Client: My binder covers an exposed, largely hydrophobic strand and nearby loops on a Solanaceae nitrite/sulphite reductase 4Fe-4S domain-containing protein.

Target: MDNVRNPVGNPLAGIDPEEIVDTRPYTNLLSQFITGNSRVNPAVSNLPRKWNPCVVGSHDLYEHPHINDLAYMPATKDGRFGFNLLVGGFFSAKRCDEAIPLDAWVPADDVVPVCKAILEAFRDLGFRGNRQKCRMMWLIDELGVEGFRTEVEKRMPQKELERASPEELVKKQWERRDYLGDRNWKATALLVFTFQWVVSKQTTWMI

Starting minibinder, 81 residues: SPTSRFAMNVGGRLVRVLIVGAPSTRRQIEEILDTMRRELRHYIRSPRELERLLRRVRRELRRLARPGGNHVTILVEIPLN

Consultant: These structures and binding effects, however plausible, are computed rather than measured. The binder's third strand pairs with target A187 to W197, its first helix covers that stretch, and its other strands meet the loops.

Client: If I introduce M36Y and I78N, does binding go down?

Consultant: Yes, predicted binding drops sharply. Binder M36 rests on target F193, and I78 pairs its backbone with target A189. The mutant has no reliable pose, so crowding by tyrosine or strand weakening by asparagine are only guesses.

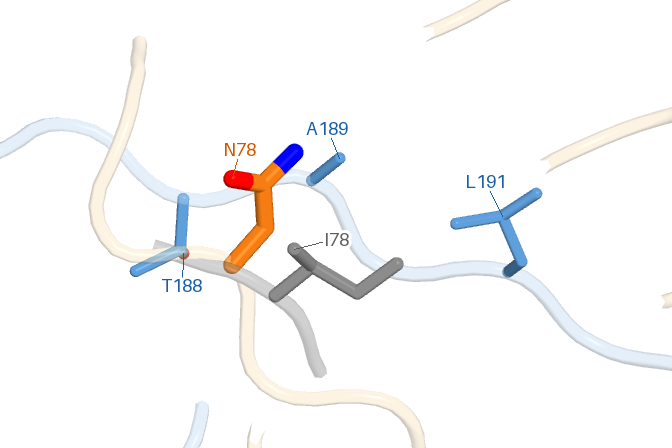
I78N overlaid on the earlier pose near target T188, A189 and L191, with the old side chain gray, the new orange and target residues blue. Dashes in these pictures mark polar contacts in a single prediction; the description keeps to bonds found in a majority of the models.

Client: Would S1A with E77R hold the target more firmly?

Consultant: No, less firmly, by prediction. Binder position 1 hardly touches the target either way. E77 hydrogen-bonds to target H64 and packs against Y62, T188 and L190. Arginine keeps only Y62 and reaches the target's D60 backbone, probably a poor exchange.

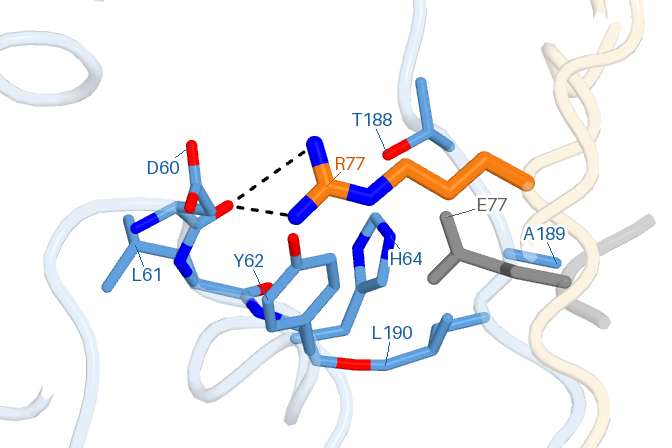
E77R near target D60, Y62, H64 and L190.

Client: True or false: N70T with L75I outperforms the best design so far.

Consultant: False, it is predicted to underperform. Threonine keeps the loop's backbone bond to target W197. Isoleucine retains target P11, L12 and Y62 but trades V192 for L190, while binder R5 and R16 lose polar contacts. Its branching may fit this hydrophobic patch less well.

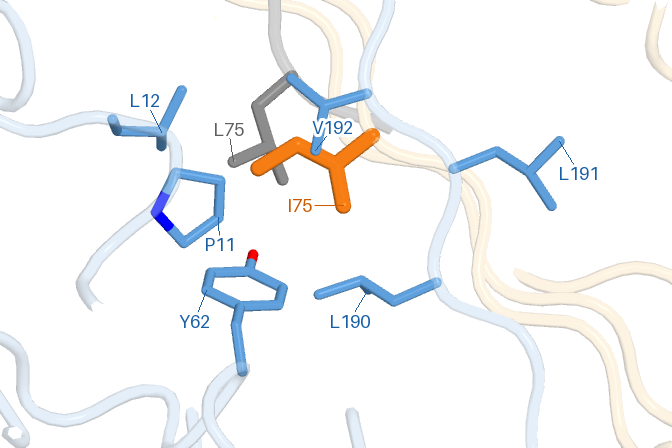
L75I among target P11, L12, Y62, L190 and V192.

Client: Is the binder worse after R5H, F6Q, E31A and T35S?

Consultant: Yes, far worse in prediction, with no dependable placement. Binder R5 forms salt bridges with target D16, E18 and D60, which shorter, mostly neutral histidine is unlikely to replace. But binder F6 also grazes target W174, E31 bonds to W197 and T35 touches F195, so blame is uncertain.

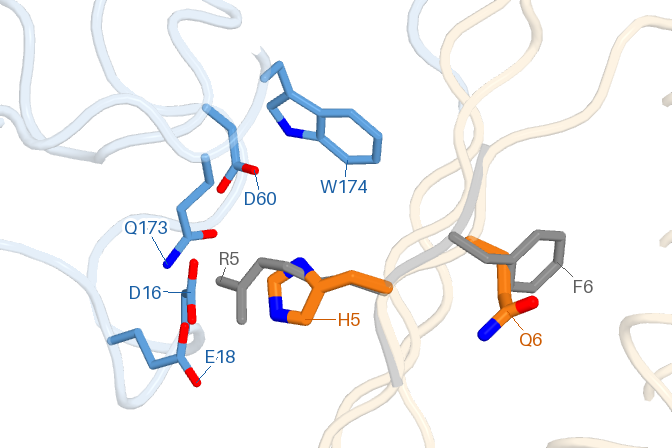
R5H and F6Q overlaid on the earlier pose near target D16, E18, D60 and W174.

Client: If I introduce T35E and N70T, does binding drop?

Consultant: Yes, the computed binding drops. On the binder's helix, glutamate keeps target F195 and adds F193, while T70 retains the W197 backbone bond. A charge against aromatic rings may be costly, but the contacts give no clear explanation.

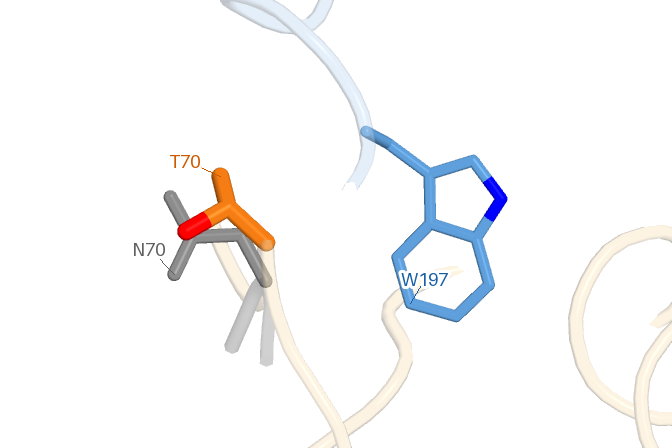
N70T beside target W197.

Client: Would F6Y with L75K grip more firmly?

Consultant: No, the expected grip weakens. The pose shifts, and binder Y6 makes no lasting contact. K75 bonds to the target's D60 backbone but gives up P11, L12 and Y62, suggesting that lysine suits this greasy patch poorly.

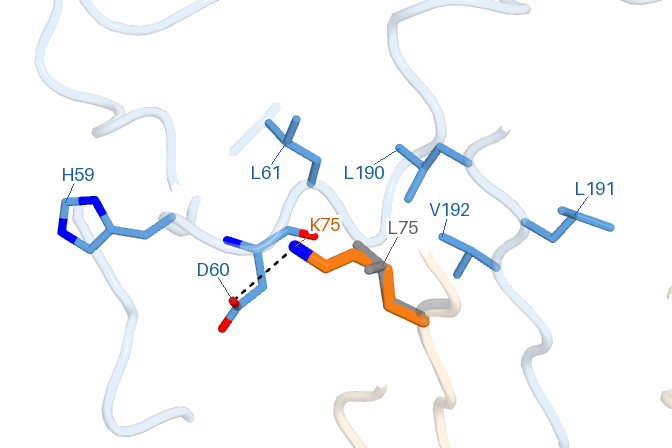
L75K near target D60, L190 and V192, with the old binder overlaid on the new pose.

Client: True or false: L14W with N81D beats the best design so far.

Consultant: True, in the predictions, so both carry forward. On the binder's second strand, L14 has no steady contact, whereas the larger tryptophan just reaches target R177. Terminal D81 loses a faint touch on target K186. Such small differences leave the gain largely unexplained.

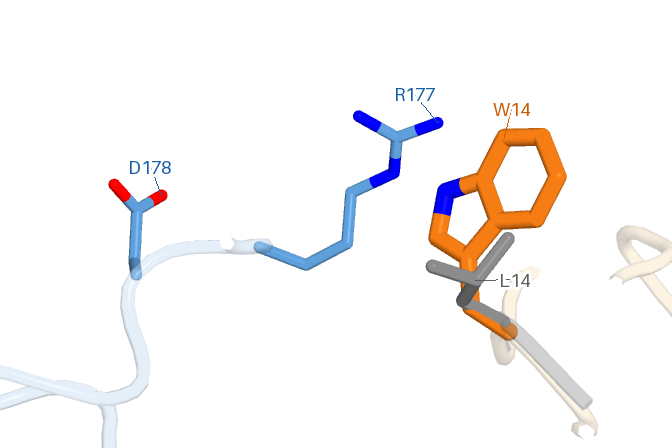
L14W beside target R177 and D178.

Client: Is it a worse binder after L40Y and L80M?

Consultant: Yes, much worse as modelled, and no convincing complex forms. Binder L40 sits against target L191 and F193, while L80 lies along A187 to A189. Either replacement might disturb that fit.

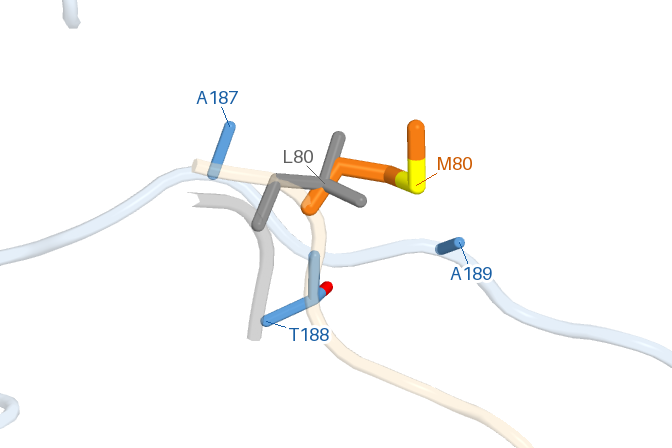
L80M overlaid on the earlier pose near target A187, T188 and A189.

Client: If I introduce L18M, I32V, R62Y and A65I, does binding go down?

Consultant: No, predicted binding goes up, and all four stay. Binder M18 still touches target L12, and V32 still meets F195 and W197. Binder positions 62 and 65 let go of target I207. Elsewhere, binder R16, P23 and P79 gain target Y179, W197 and K186 respectively. That may help, but no single edit can take credit.

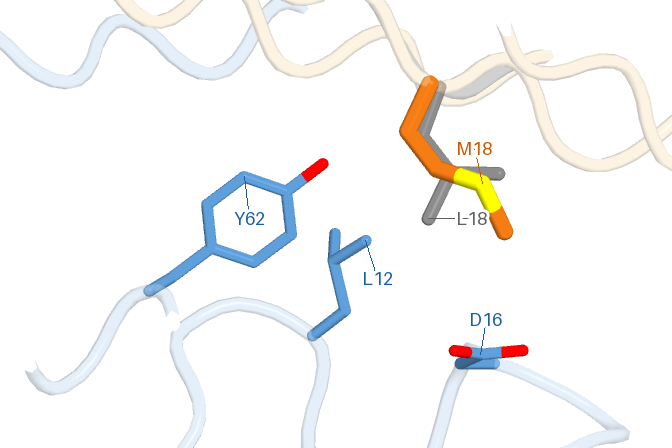
L18M near target L12, D16 and Y62.

Client: Would R16Y, P23Y, Q28V and P79L tighten the hold?

Consultant: No, the modelled hold is far weaker, with no trustworthy pose. Binder R16 bonds to the target's D60 backbone and lies against Y62, W174, D178 and Y179, a network tyrosine may not reproduce. The other edits also alter contacts, with target W197 and K186.

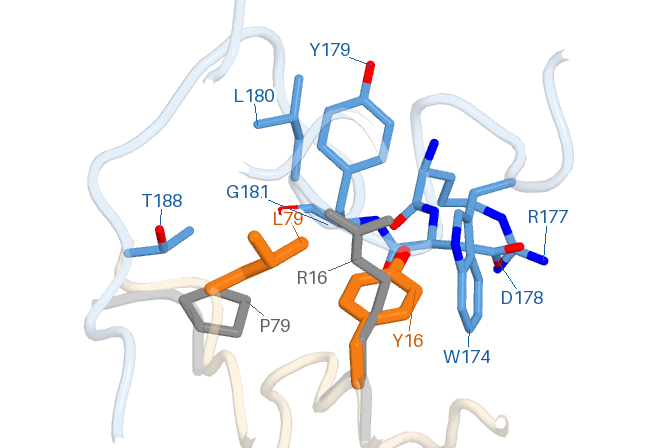
R16Y and P79L overlaid on the earlier pose near target W174, D178, Y179 and T188.

Client: True or false: F6L, E31M, V72M and I78L together outperform the best design so far.

Consultant: False, they are predicted to roughly tie and are not kept. Binder L6 still grazes target W174, and M31 loses the hydrogen bond to W197. M72 and L78 keep their backbone bonds to target F195 and A189, so preserved strand pairing may explain the tolerance.

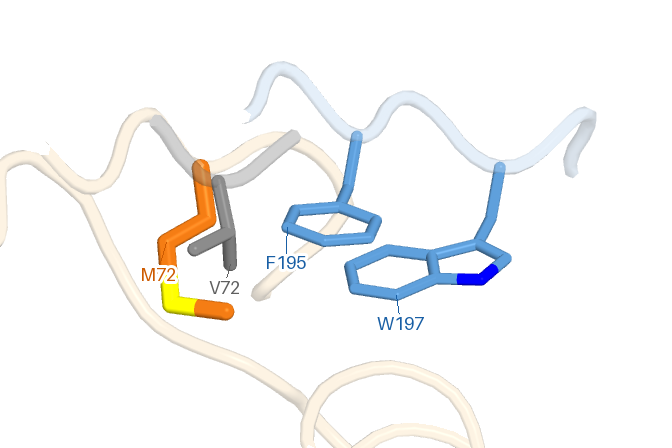
V72M beside target F195 and W197.

Client: Is the binder worse after R5E, W14D, H71N and L75W?

Consultant: Yes, dramatically so in prediction, with no settled pose. Binder E5 would face the target's acidic cluster, and D14 would replace a ring now resting on target R177 and D178. W75 may overfill leucine's patch, while H71 has only faint contacts to lose. Repulsion and crowding are both plausible.

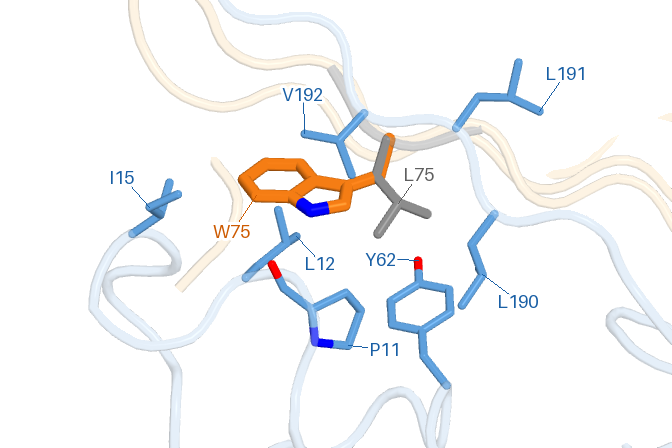
L75W overlaid on the earlier pose among target P11, L12, Y62, L190 and V192.

Client: If I introduce M18Q and E31D, does binding fall?

Consultant: No, computed binding rises, and both are kept. Binder Q18 retains target L12 and adds hydrogen bonds to target D16 and Y62, while D31 loses the bond to W197. An amide probably suits this partly polar site, though neither edit appears alone.

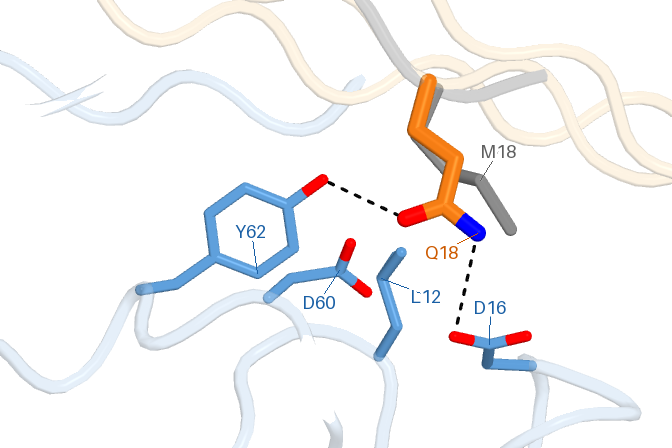
M18Q near target L12, D16 and Y62.

Client: Would N70T with L75I hold more firmly on this background?

Consultant: No, again less firmly by prediction. Binder N70 now also bonds to the target's Q196 backbone and touches V199, and threonine loses both. I75 loses target L12, and binder T73 loses I15. Either edit could be responsible.

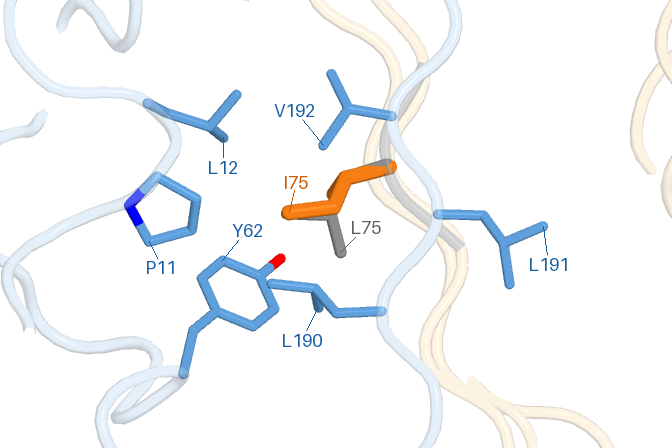
L75I near target P11, L12, Y62, L190 and V192.

Client: True or false: H71Y, T73S, E77D and I78L together beat the best design so far.

Consultant: False, predicted binding is far poorer, and the placement is unreliable. All four lie on the binder's pairing strand. Shorter D77 may miss target H64, S73 may lose target I15, and Y71 enlarges a marginal contact. I78L, tolerated in an earlier mutant, seems less suspect.

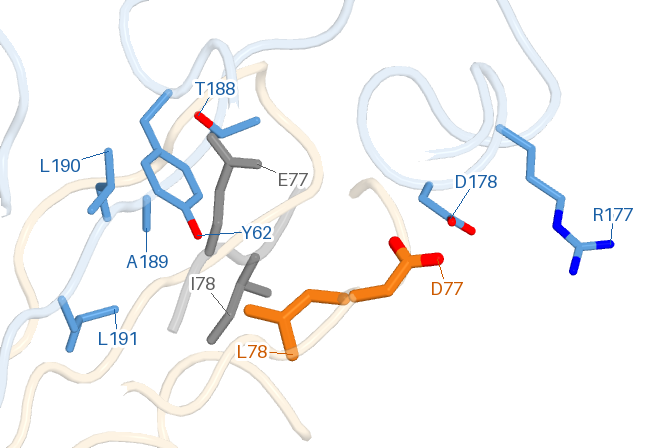
E77D and I78L overlaid on the earlier pose near target Y62, T188, A189 and L190.

Client: Which design is best overall?

Consultant: The one carrying L14W, L18Q, E31D, I32V, R62Y, A65I and N81D. It has a confidently modelled interface and is predicted to bind far better than the start.

Its sequence: SPTSRFAMNVGGRWVRVQIVGAPSTRRQIEDVLDTMRRELRHYIRSPRELERLLRRVRRELYRLIRPGGNHVTILVEIPLD

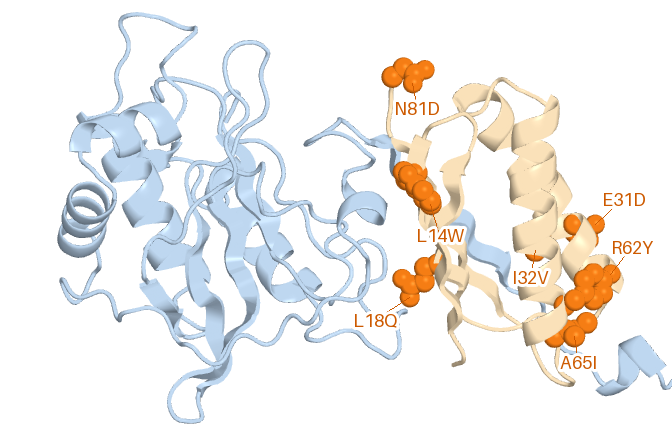
The final complex, with the target pale blue, the binder pale orange and side chains differing from the start as orange spheres.

Client: What does this target want from a binder?

Consultant: The predictions favor backbone pairing through binder positions 70, 72, 74, 76, 78 and 80, with hydrophobic helix residues at 32, 36 and 40 covering target L191, F193, F195 and W197. They favor leucine at binder 75 for the greasy patch, glutamate at 77 for target H64, and asparagine at 70. Facing the loops, they favor arginines at binder 5 and 16, tryptophan at 14 and glutamine at 18.

They disfavor acids facing the target's acidic cluster, charge or extra bulk at binder 75, and tyrosine at 36 or 40. Since every mutant combines edits, each single-position preference remains an inference.